Scientist: The target is the lysine N-acyltransferase MbtK from Actinomycetes.

Target sequence: MADCPGPVDGAITFRPLTPADLPMLAGWLAEPHVRRWWNHETSPEALDRDFGPVMRGEEPAEDLVVSVGGTPAGLLQRCRWHDHPEYVEEIAPILEIPAGAVTLDYLIGPPELTGRGLGPRILAAAVTGVWQRYPAARAIIVPVCAANRASWRALETAGFRRVASGDLVPDNPVDPPLHHVHRIDREEPVCHP

Starting nanobody, numbered sequentially along the chain: EVQLVESGGGLVQPGGSLRLSCAASGFTSGGPNYIGWVRRAPGKGEELVARINLNSGRTSYADSVKGRFTISADISKNTAYLQMNSLRVEDTAVYYCAKLRIILPRLKIVVEYWGQGTLVTVSS

A model of the two together, with the target as the first chain:
């Protein structure tokens, strides 16, 4: 039995993905635990196709490198739902998306960082980051493949609640289409005298 | 099951126009159906230049073609079109009709089915 190290220490920080990061991202996307849920080809041409437009500012979205204690550990993607009308159309049979709502997803790259409670910490930091970056956002709404239990459990641990379920197109075509939709709301400001 | 058959490619001078057609069949009912045009230039990767939601009519374009290309559809003929105007040498590519899937919540649009491709050559 291998030793189980303690929780991963260090502050969670985010920075924009750059072209220099693409070899690292390719390595992460090739890892079995990532590839299971993130179905990407990893050639330079495929990475430019899949991540290039956001890096160049051609799409209204953000791809961010996640670091723990200054060391890169994963990727966070986020955007406003209504900047992408096709996303709103896709989920419309399941639930109506309020104006200003944000969605996100993340991966942990290094396999040694999985299973250590890092997911909920990344999500908690990401939620705070969304409120700061998107002042008009009142909610974060995330659909997750129901088969990806680790992912939707991490959302719940980070304070999201399940608000709906229904069929969406899975990234891996062999997966069942059922998704759970989880939501967290911005807390109302409290006025202090 | 899903079949996509392109036509309309050819040789054209810079500044000229072409109209590509994509006859589609085998789509399932229910849910949105998206058709797009993907191009591959020699030595370059794929570029999704235009897409249309067949159910809503909503369109989207790559910045490289905005204002010059128009995607449309005739649902009664199950056919999508790409009108390409003000063509430039850099538009030279094989153009593929594609049925697309949208993957939530990731910012990812993928080709589910590819057509055979039609060559567009823009040269003087």
């Amino acid at each position: 039995m291998a030793d189980c190290p303690g929780p991963v220490d260090g502050a969670i920080t985010f920075r924009p993905l750059t072209p220099a990061d693409l070899p690292m991202l390719a390595g992460w996307l090739a890892e079995p635990h990532v590839r299971r849920w993130w179905n990407h080809e990893t050639s330079p041409e495929a990475l430019d196709r899949d991540f290039g437009p956001v890096m160049r500012g051609e799409e209204p979205a953000e791809d961010l490198v996640v670091s723990v204690g200054g060391t890169p550990a994963g990727l966070l993607q986020r955007c406003r739902w209504h900047d992408h009308p096709e996303y709103v159309e896709e989920i419309a049979p399941i639930l109506e998306i309020p104006a200003g709502a944000v969605t996100l997803d993340y991966l942990i790259g290094p396999p040694e960082l999985t299973g250590r409670g890092l997911g909920p910490r990344i999500l908690a930091a990401a939620v705070t980051g969304v409120w700061q970056r998107y002042p008009a956002a009142r909610a974060i709404i995330v659909p997750v493949c129901a088969a990806n239990r680790a992912s939707w459990r991490a959302l719940e641990t980070a304070g999201f609640r399940r608000v709906a379920s229904g069929d969406l197109v899975p990234d891996n075509p062999v997966d069942p289409p059922l998704h759970h939709v989880h939501r967290i709301d911005r807390e109302e400001p409290v006025c202090h005298p | 099951e899903v079949q996509l058959v392109e036509s309309g490619g050819g040789l054209v001078q810079p500044g000229g126009s072409l109209r590509l057609s994509c006859a589609a069949s085998g789509f399932t009912s229910g849910g949105p159906n998206y058709i797009g045009w993907v191009r591959r230039a020699p030595g370059k990767g794929e570029e999704l230049v235009a897409r249309i939601n067949l159910n809503s009519g909503r369109t989207s374009y790559a910045d490289s073609v905005k204002g010059r290309f128009t995607i449309s559809a005739d649902i009664s003929k199950n056919t999508a079109y790409l009108q390409m105007n003000s063509l430039r040498v850099e538009d030279t590519a094989v153009y593929y009709c594609a049925k697309l899937r949208i993957i939530l919540p990731r910012l990812k649009i993928v080709v589910e089915y590819w057509g055979q491709g039609t060559l567009v050559t823009v040269s003087s």

All structures and binding outcomes here are computed, not measured.

Is binding impaired by R101W+I102Y+L107F?

Colleague: Yes, predicted binding is severely impaired. In the binder's CDR3, Trp101 loses the arginine's hydrogen bond to the backbone of target Pro170. Tyr102 adds contact with target Glu90, and Phe107 reaches the target's Gln77 to Cys79 strand, yet these gains don't compensate. No single mutation can be blamed.

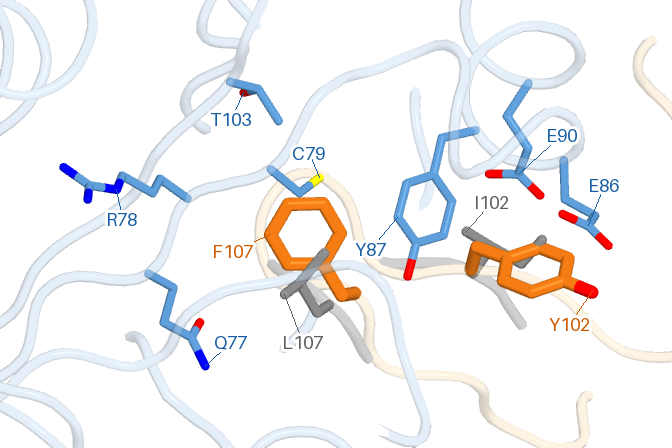
L107F and I102Y, with old side chains gray, new ones orange, and target residues including Cys79, Tyr87 and Glu90 blue. Each close-up shows one of several predicted models, with close polar atoms joined by dashes; the text counts only contacts that most of the models share.

Scientist: Should I worry that P105S+L107W might wreck binding?

Colleague: Binding is predicted to worsen. Binder Pro105 rests against target Thr103, Asp105 and Pro143, whereas serine only grazes that surface. Trp107 reaches the target's Gln77 strand. Lost proline packing or added bulk could be responsible.

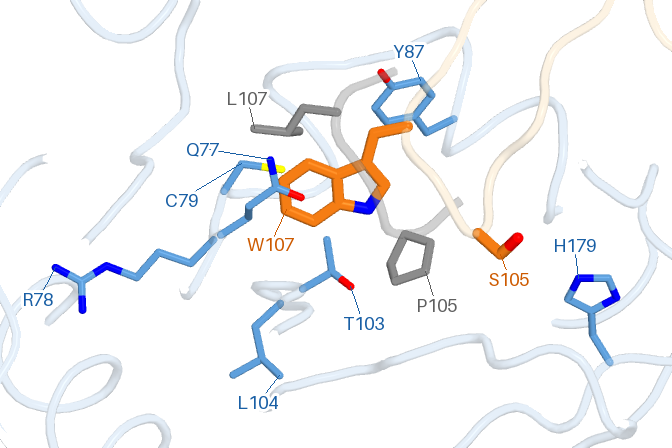
L107W and P105S near target Gln77, Tyr87 and His179.

Scientist: Weaker or stronger with P32V+R58G+L104D?

Colleague: Far weaker in the prediction, with no reliable bound arrangement. Binder Leu104 normally nestles among target Trp81, Tyr87, Glu90 and Leu168, a largely hydrophobic pocket that probably rejects aspartate. But the binder's Arg58 salt bridge to target Glu89 is also removed and CDR1 is altered, so the cause isn't isolated.

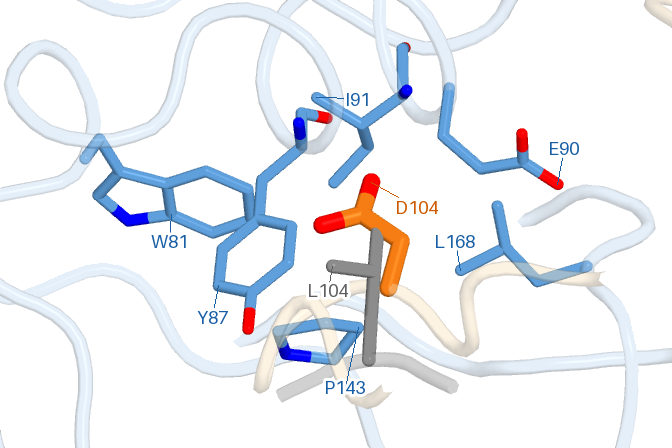
L104D laid onto the earlier pose, among target Trp81, Tyr87, Glu90 and Leu168.

Scientist: Is binding lower or higher after R58K+I109T?

Colleague: Neither; it is predicted to be essentially the same. In CDR2, Lys58 still touches target Glu89 but without the salt bridge, suggesting that bridge is dispensable. Binder position 109 only brushes the target either way. The starting design remains the incumbent.

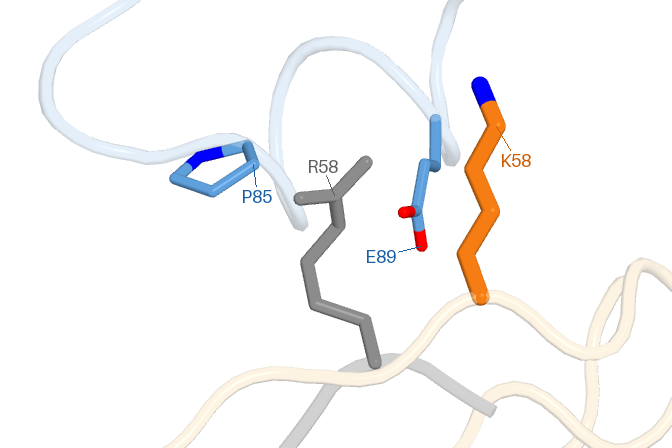
R58K beside target Pro85 and Glu89.

Scientist: Does R58K+R101W make the association less stable?

Colleague: Yes, the modelled association is much less stable. The binder shifts: Lys58 moves to target Gly57 and Glu58, while Trp101 lies against target Glu90 instead of Val169 and Pro170. Since R58K was tolerated in the previous trial and both R101W variants fare badly, I suspect the tryptophan.

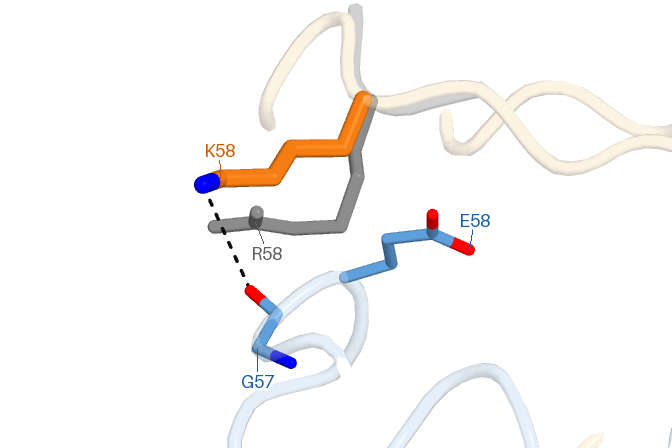
R58K near target Gly57 and Glu58, with the old binder laid onto the new pose.

Scientist: Does R106L lose or gain affinity relative to the incumbent?

Colleague: It loses a great deal of predicted affinity. Arg106 in CDR3 forms salt bridges with target Asp105 and Asp171 and a hydrogen bond to the Trp37 backbone. Leucine merely touches Asp105, probably leaving a greasy group where the acids had a charged partner.

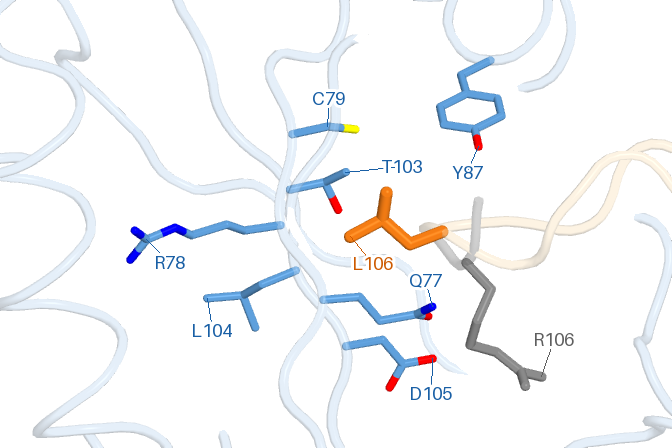
R106L with target Gln77, Tyr87 and Asp105.

Scientist: Is binding impaired by Y34W?

Colleague: Yes, the prediction is weaker binding. Both rings at this CDR1 position lie against target Glu86, so the contacts don't explain the loss.

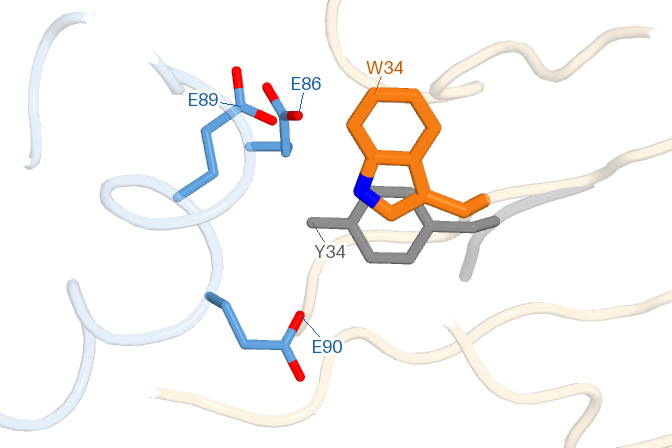
Y34W beside target Glu86, Glu89 and Glu90.

Scientist: Should I be worried about S56Y+I102K+L107Y?

Colleague: Yes, binding is expected to worsen. The pose shifts, and binder Tyr56 trades the serine's hydrogen bond to target Glu89 for contact with Val169. Binder Lys102 leaves target Glu86 and Tyr87 to pair with Glu90, which also hydrogen-bonds to binder Tyr107. The new polar contacts apparently don't repay the disruption.

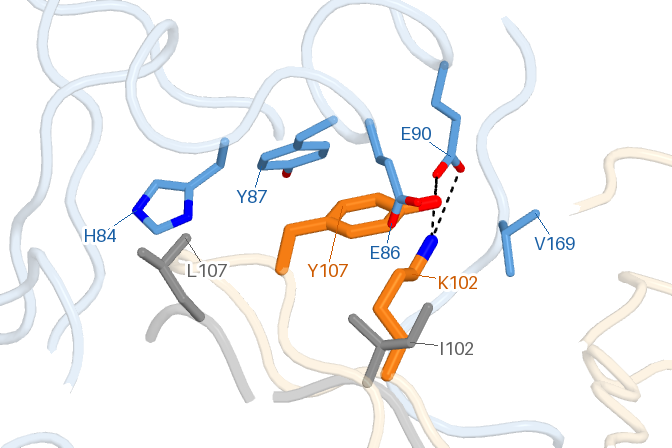
L107Y and I102K near target Tyr87, Glu90 and Val169, with the old binder laid onto the new pose.

Scientist: Weaker or stronger with L104H?

Colleague: Much weaker, as predicted, and no convincing pose emerges. This isolates binder position 104: the pocket lined by target Trp81, Tyr87 and Leu168 seems to prefer an aliphatic side chain to a polar ring.

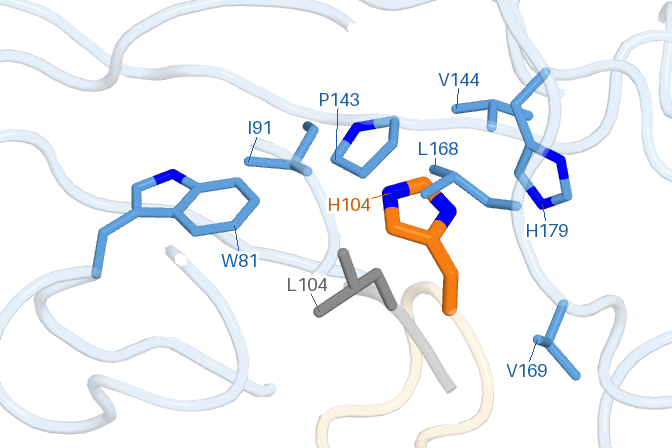
L104H laid onto the earlier pose, among target Trp81, Ile91 and Leu168.

Scientist: Is binding lower or higher after G30K+P105M+L107G?

Colleague: Predicted binding is higher, and this becomes the incumbent. Binder Met105 leaves the proline's contacts for target Gln77 and Leu104, while Gly107 gives up most of the leucine's packing. Binder Arg101 gains a salt bridge to target Glu90, although binder Arg51 loses its bridge to Glu86. Lys30 in CDR1 has no consistent partner. Perhaps removing proline and adding glycine lets CDR3 settle better, but the mutations can't be separated.

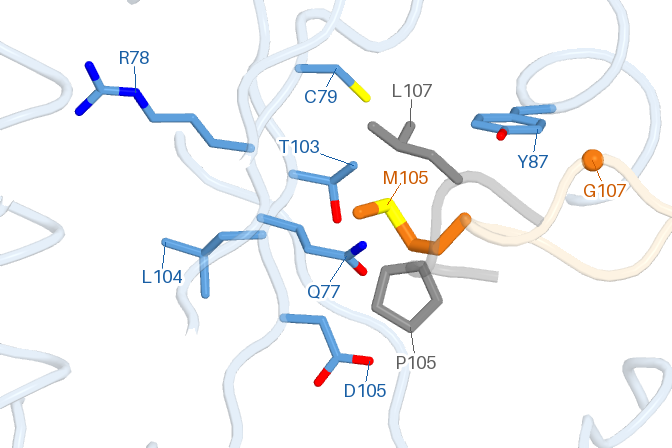
P105M and L107G near target Gln77, Tyr87 and Leu104.

Scientist: Does L104I+R106S make the association less stable?

Colleague: No, it is computed to be more stable, and both mutations carry forward. Binder Ile104 keeps the leucine's pocket contacts, while Ser106 surrenders the salt bridges to target Asp105 and Asp171. Its neighbours gain: Met105 reaches target Cys79, Gly107 makes a backbone hydrogen bond to target Tyr87, and Lys108 pairs with target Asp50. So despite R106L, arginine isn't indispensable here. A small polar residue may suit this altered loop.

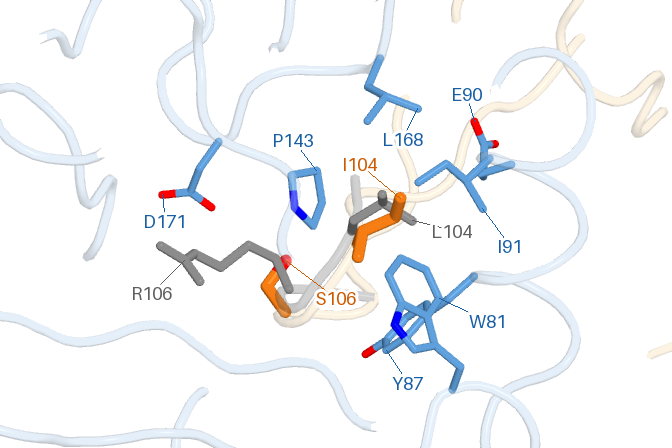
L104I and R106S with target Trp81, Tyr87, Leu168 and Asp171.

Scientist: Does P32E lose or gain affinity?

Colleague: Neither, by the prediction, so the incumbent stays. In CDR1, proline leans on target Glu89 and Glu90. Glutamate instead makes a backbone-to-backbone hydrogen bond with Glu89 and touches target Pro93. Losses elsewhere, including binder Ile102's packing against Glu90, may cancel any benefit.

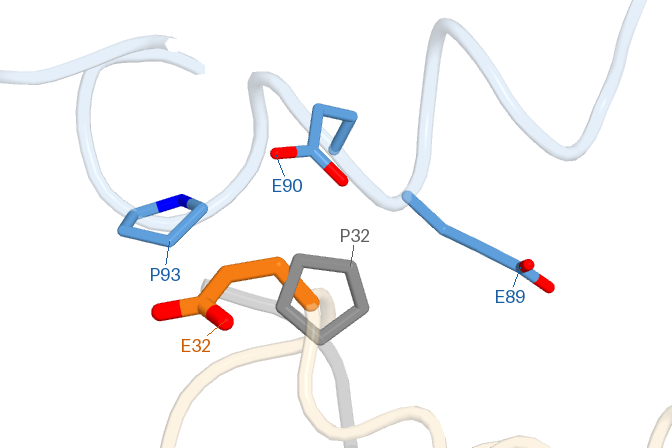
P32E beside target Glu89, Glu90 and Pro93.

Scientist: Is binding impaired by I103Y?

Colleague: Yes, modelled binding is impaired. Binder Ile103 sits against target Val169 and Asp171. Tyrosine keeps Asp171 but exchanges Val169 for Pro170, and binder Lys108 switches from target Asp50 to Asp171. The compact branched side chain probably fits this target loop better.

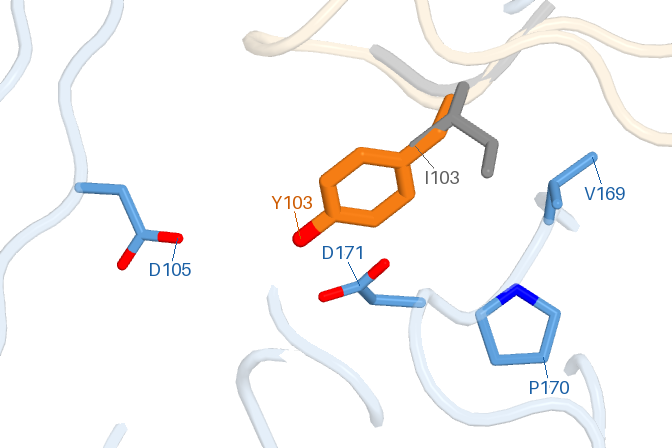
I103Y against target Val169, Pro170 and Asp171.

Scientist: Is there reason to worry about N53H+I102R?

Colleague: Yes, binding is predicted to decline. The binder shifts, and His53 in CDR2 hydrogen-bonds to target Glu86 rather than Glu89. Binder Ile102 had packed along target Glu86, Tyr87 and Glu90, whereas arginine offers just a hydrogen bond to Tyr87. As with I102K, charge may be a poor substitute for that packing, though neither mutation appears alone.

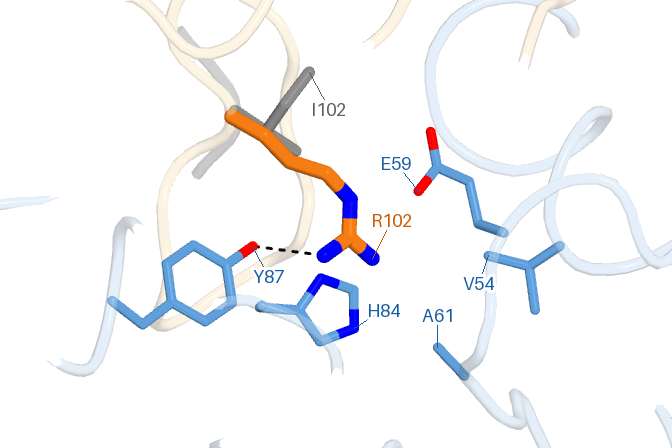
I102R near target Glu59, His84 and Tyr87, with the old binder laid onto the new pose.

Scientist: Weaker or stronger with Y34R?

Colleague: Stronger in the prediction, making it the new incumbent. Binder Tyr34 had been packing against and hydrogen-bonding to target Glu89. Arginine forms salt bridges with target Glu86, Glu89 and Glu90 and hydrogen-bonds to the Glu86 backbone, while binder Arg51 regains its bridge to Glu86. This acidic helix seems to reward a positive charge here, which tryptophan couldn't supply.

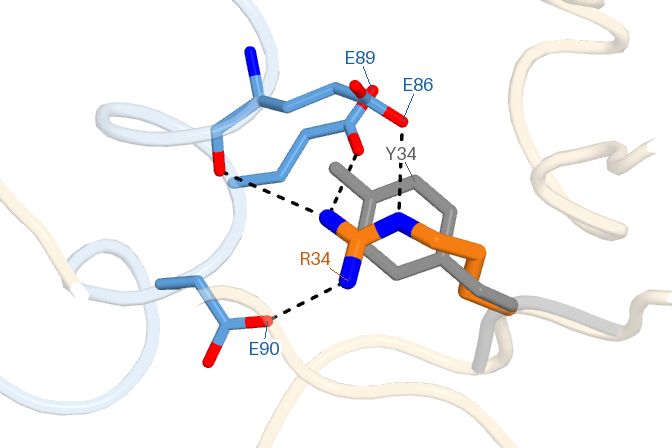
Y34R among target Glu86, Glu89 and Glu90.

Scientist: Which design is best overall?

Colleague: The one carrying G30K+Y34R+L104I+P105M+R106S+L107G. It is predicted to bind far better than the start, with a confidently modelled interface.

Its sequence: EVQLVESGGGLVQPGGSLRLSCAASGFTSKGPNRIGWVRRAPGKGEELVARINLNSGRTSYADSVKGRFTISADISKNTAYLQMNSLRVEDTAVYYCAKLRIIIMSGKIVVEYWGQGTLVTVSS

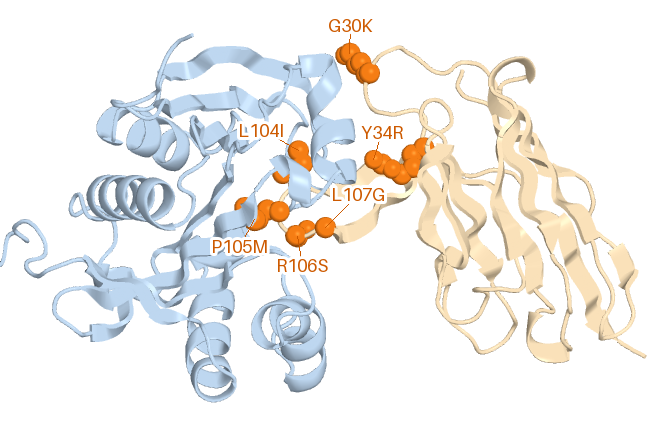
The whole final complex, with the target pale blue, the binder pale orange and side chains that differ from the start as orange spheres.

Scientist: What does this target want from a binder?

Colleague: The predictions favor positive charge facing the target's helical Glu86, Glu89 and Glu90. Binder Arg34 has the clearest support, joined by Arg51, Arg101 and a hydrogen bond from Asn53. Position 58 appears to accept arginine or lysine.

They also favor an aliphatic stretch in CDR3: Ile102 along that helix, Ile103 against target Val169, and leucine or isoleucine at 104 in the pocket of target Trp81, Tyr87 and Leu168. Beyond it, they favor binder Met105 against the target's strands, followed by small residues at 106 and 107, though that evidence comes from combined mutations.

They argue against polar or charged residues at binder position 104, tryptophan at 34, tyrosine at 103 and, at least in the starting loop, leucine at 106. More tentatively, they disfavor tryptophan at 101, positive charge at 102 and aromatic rings at 107, even where these add contacts.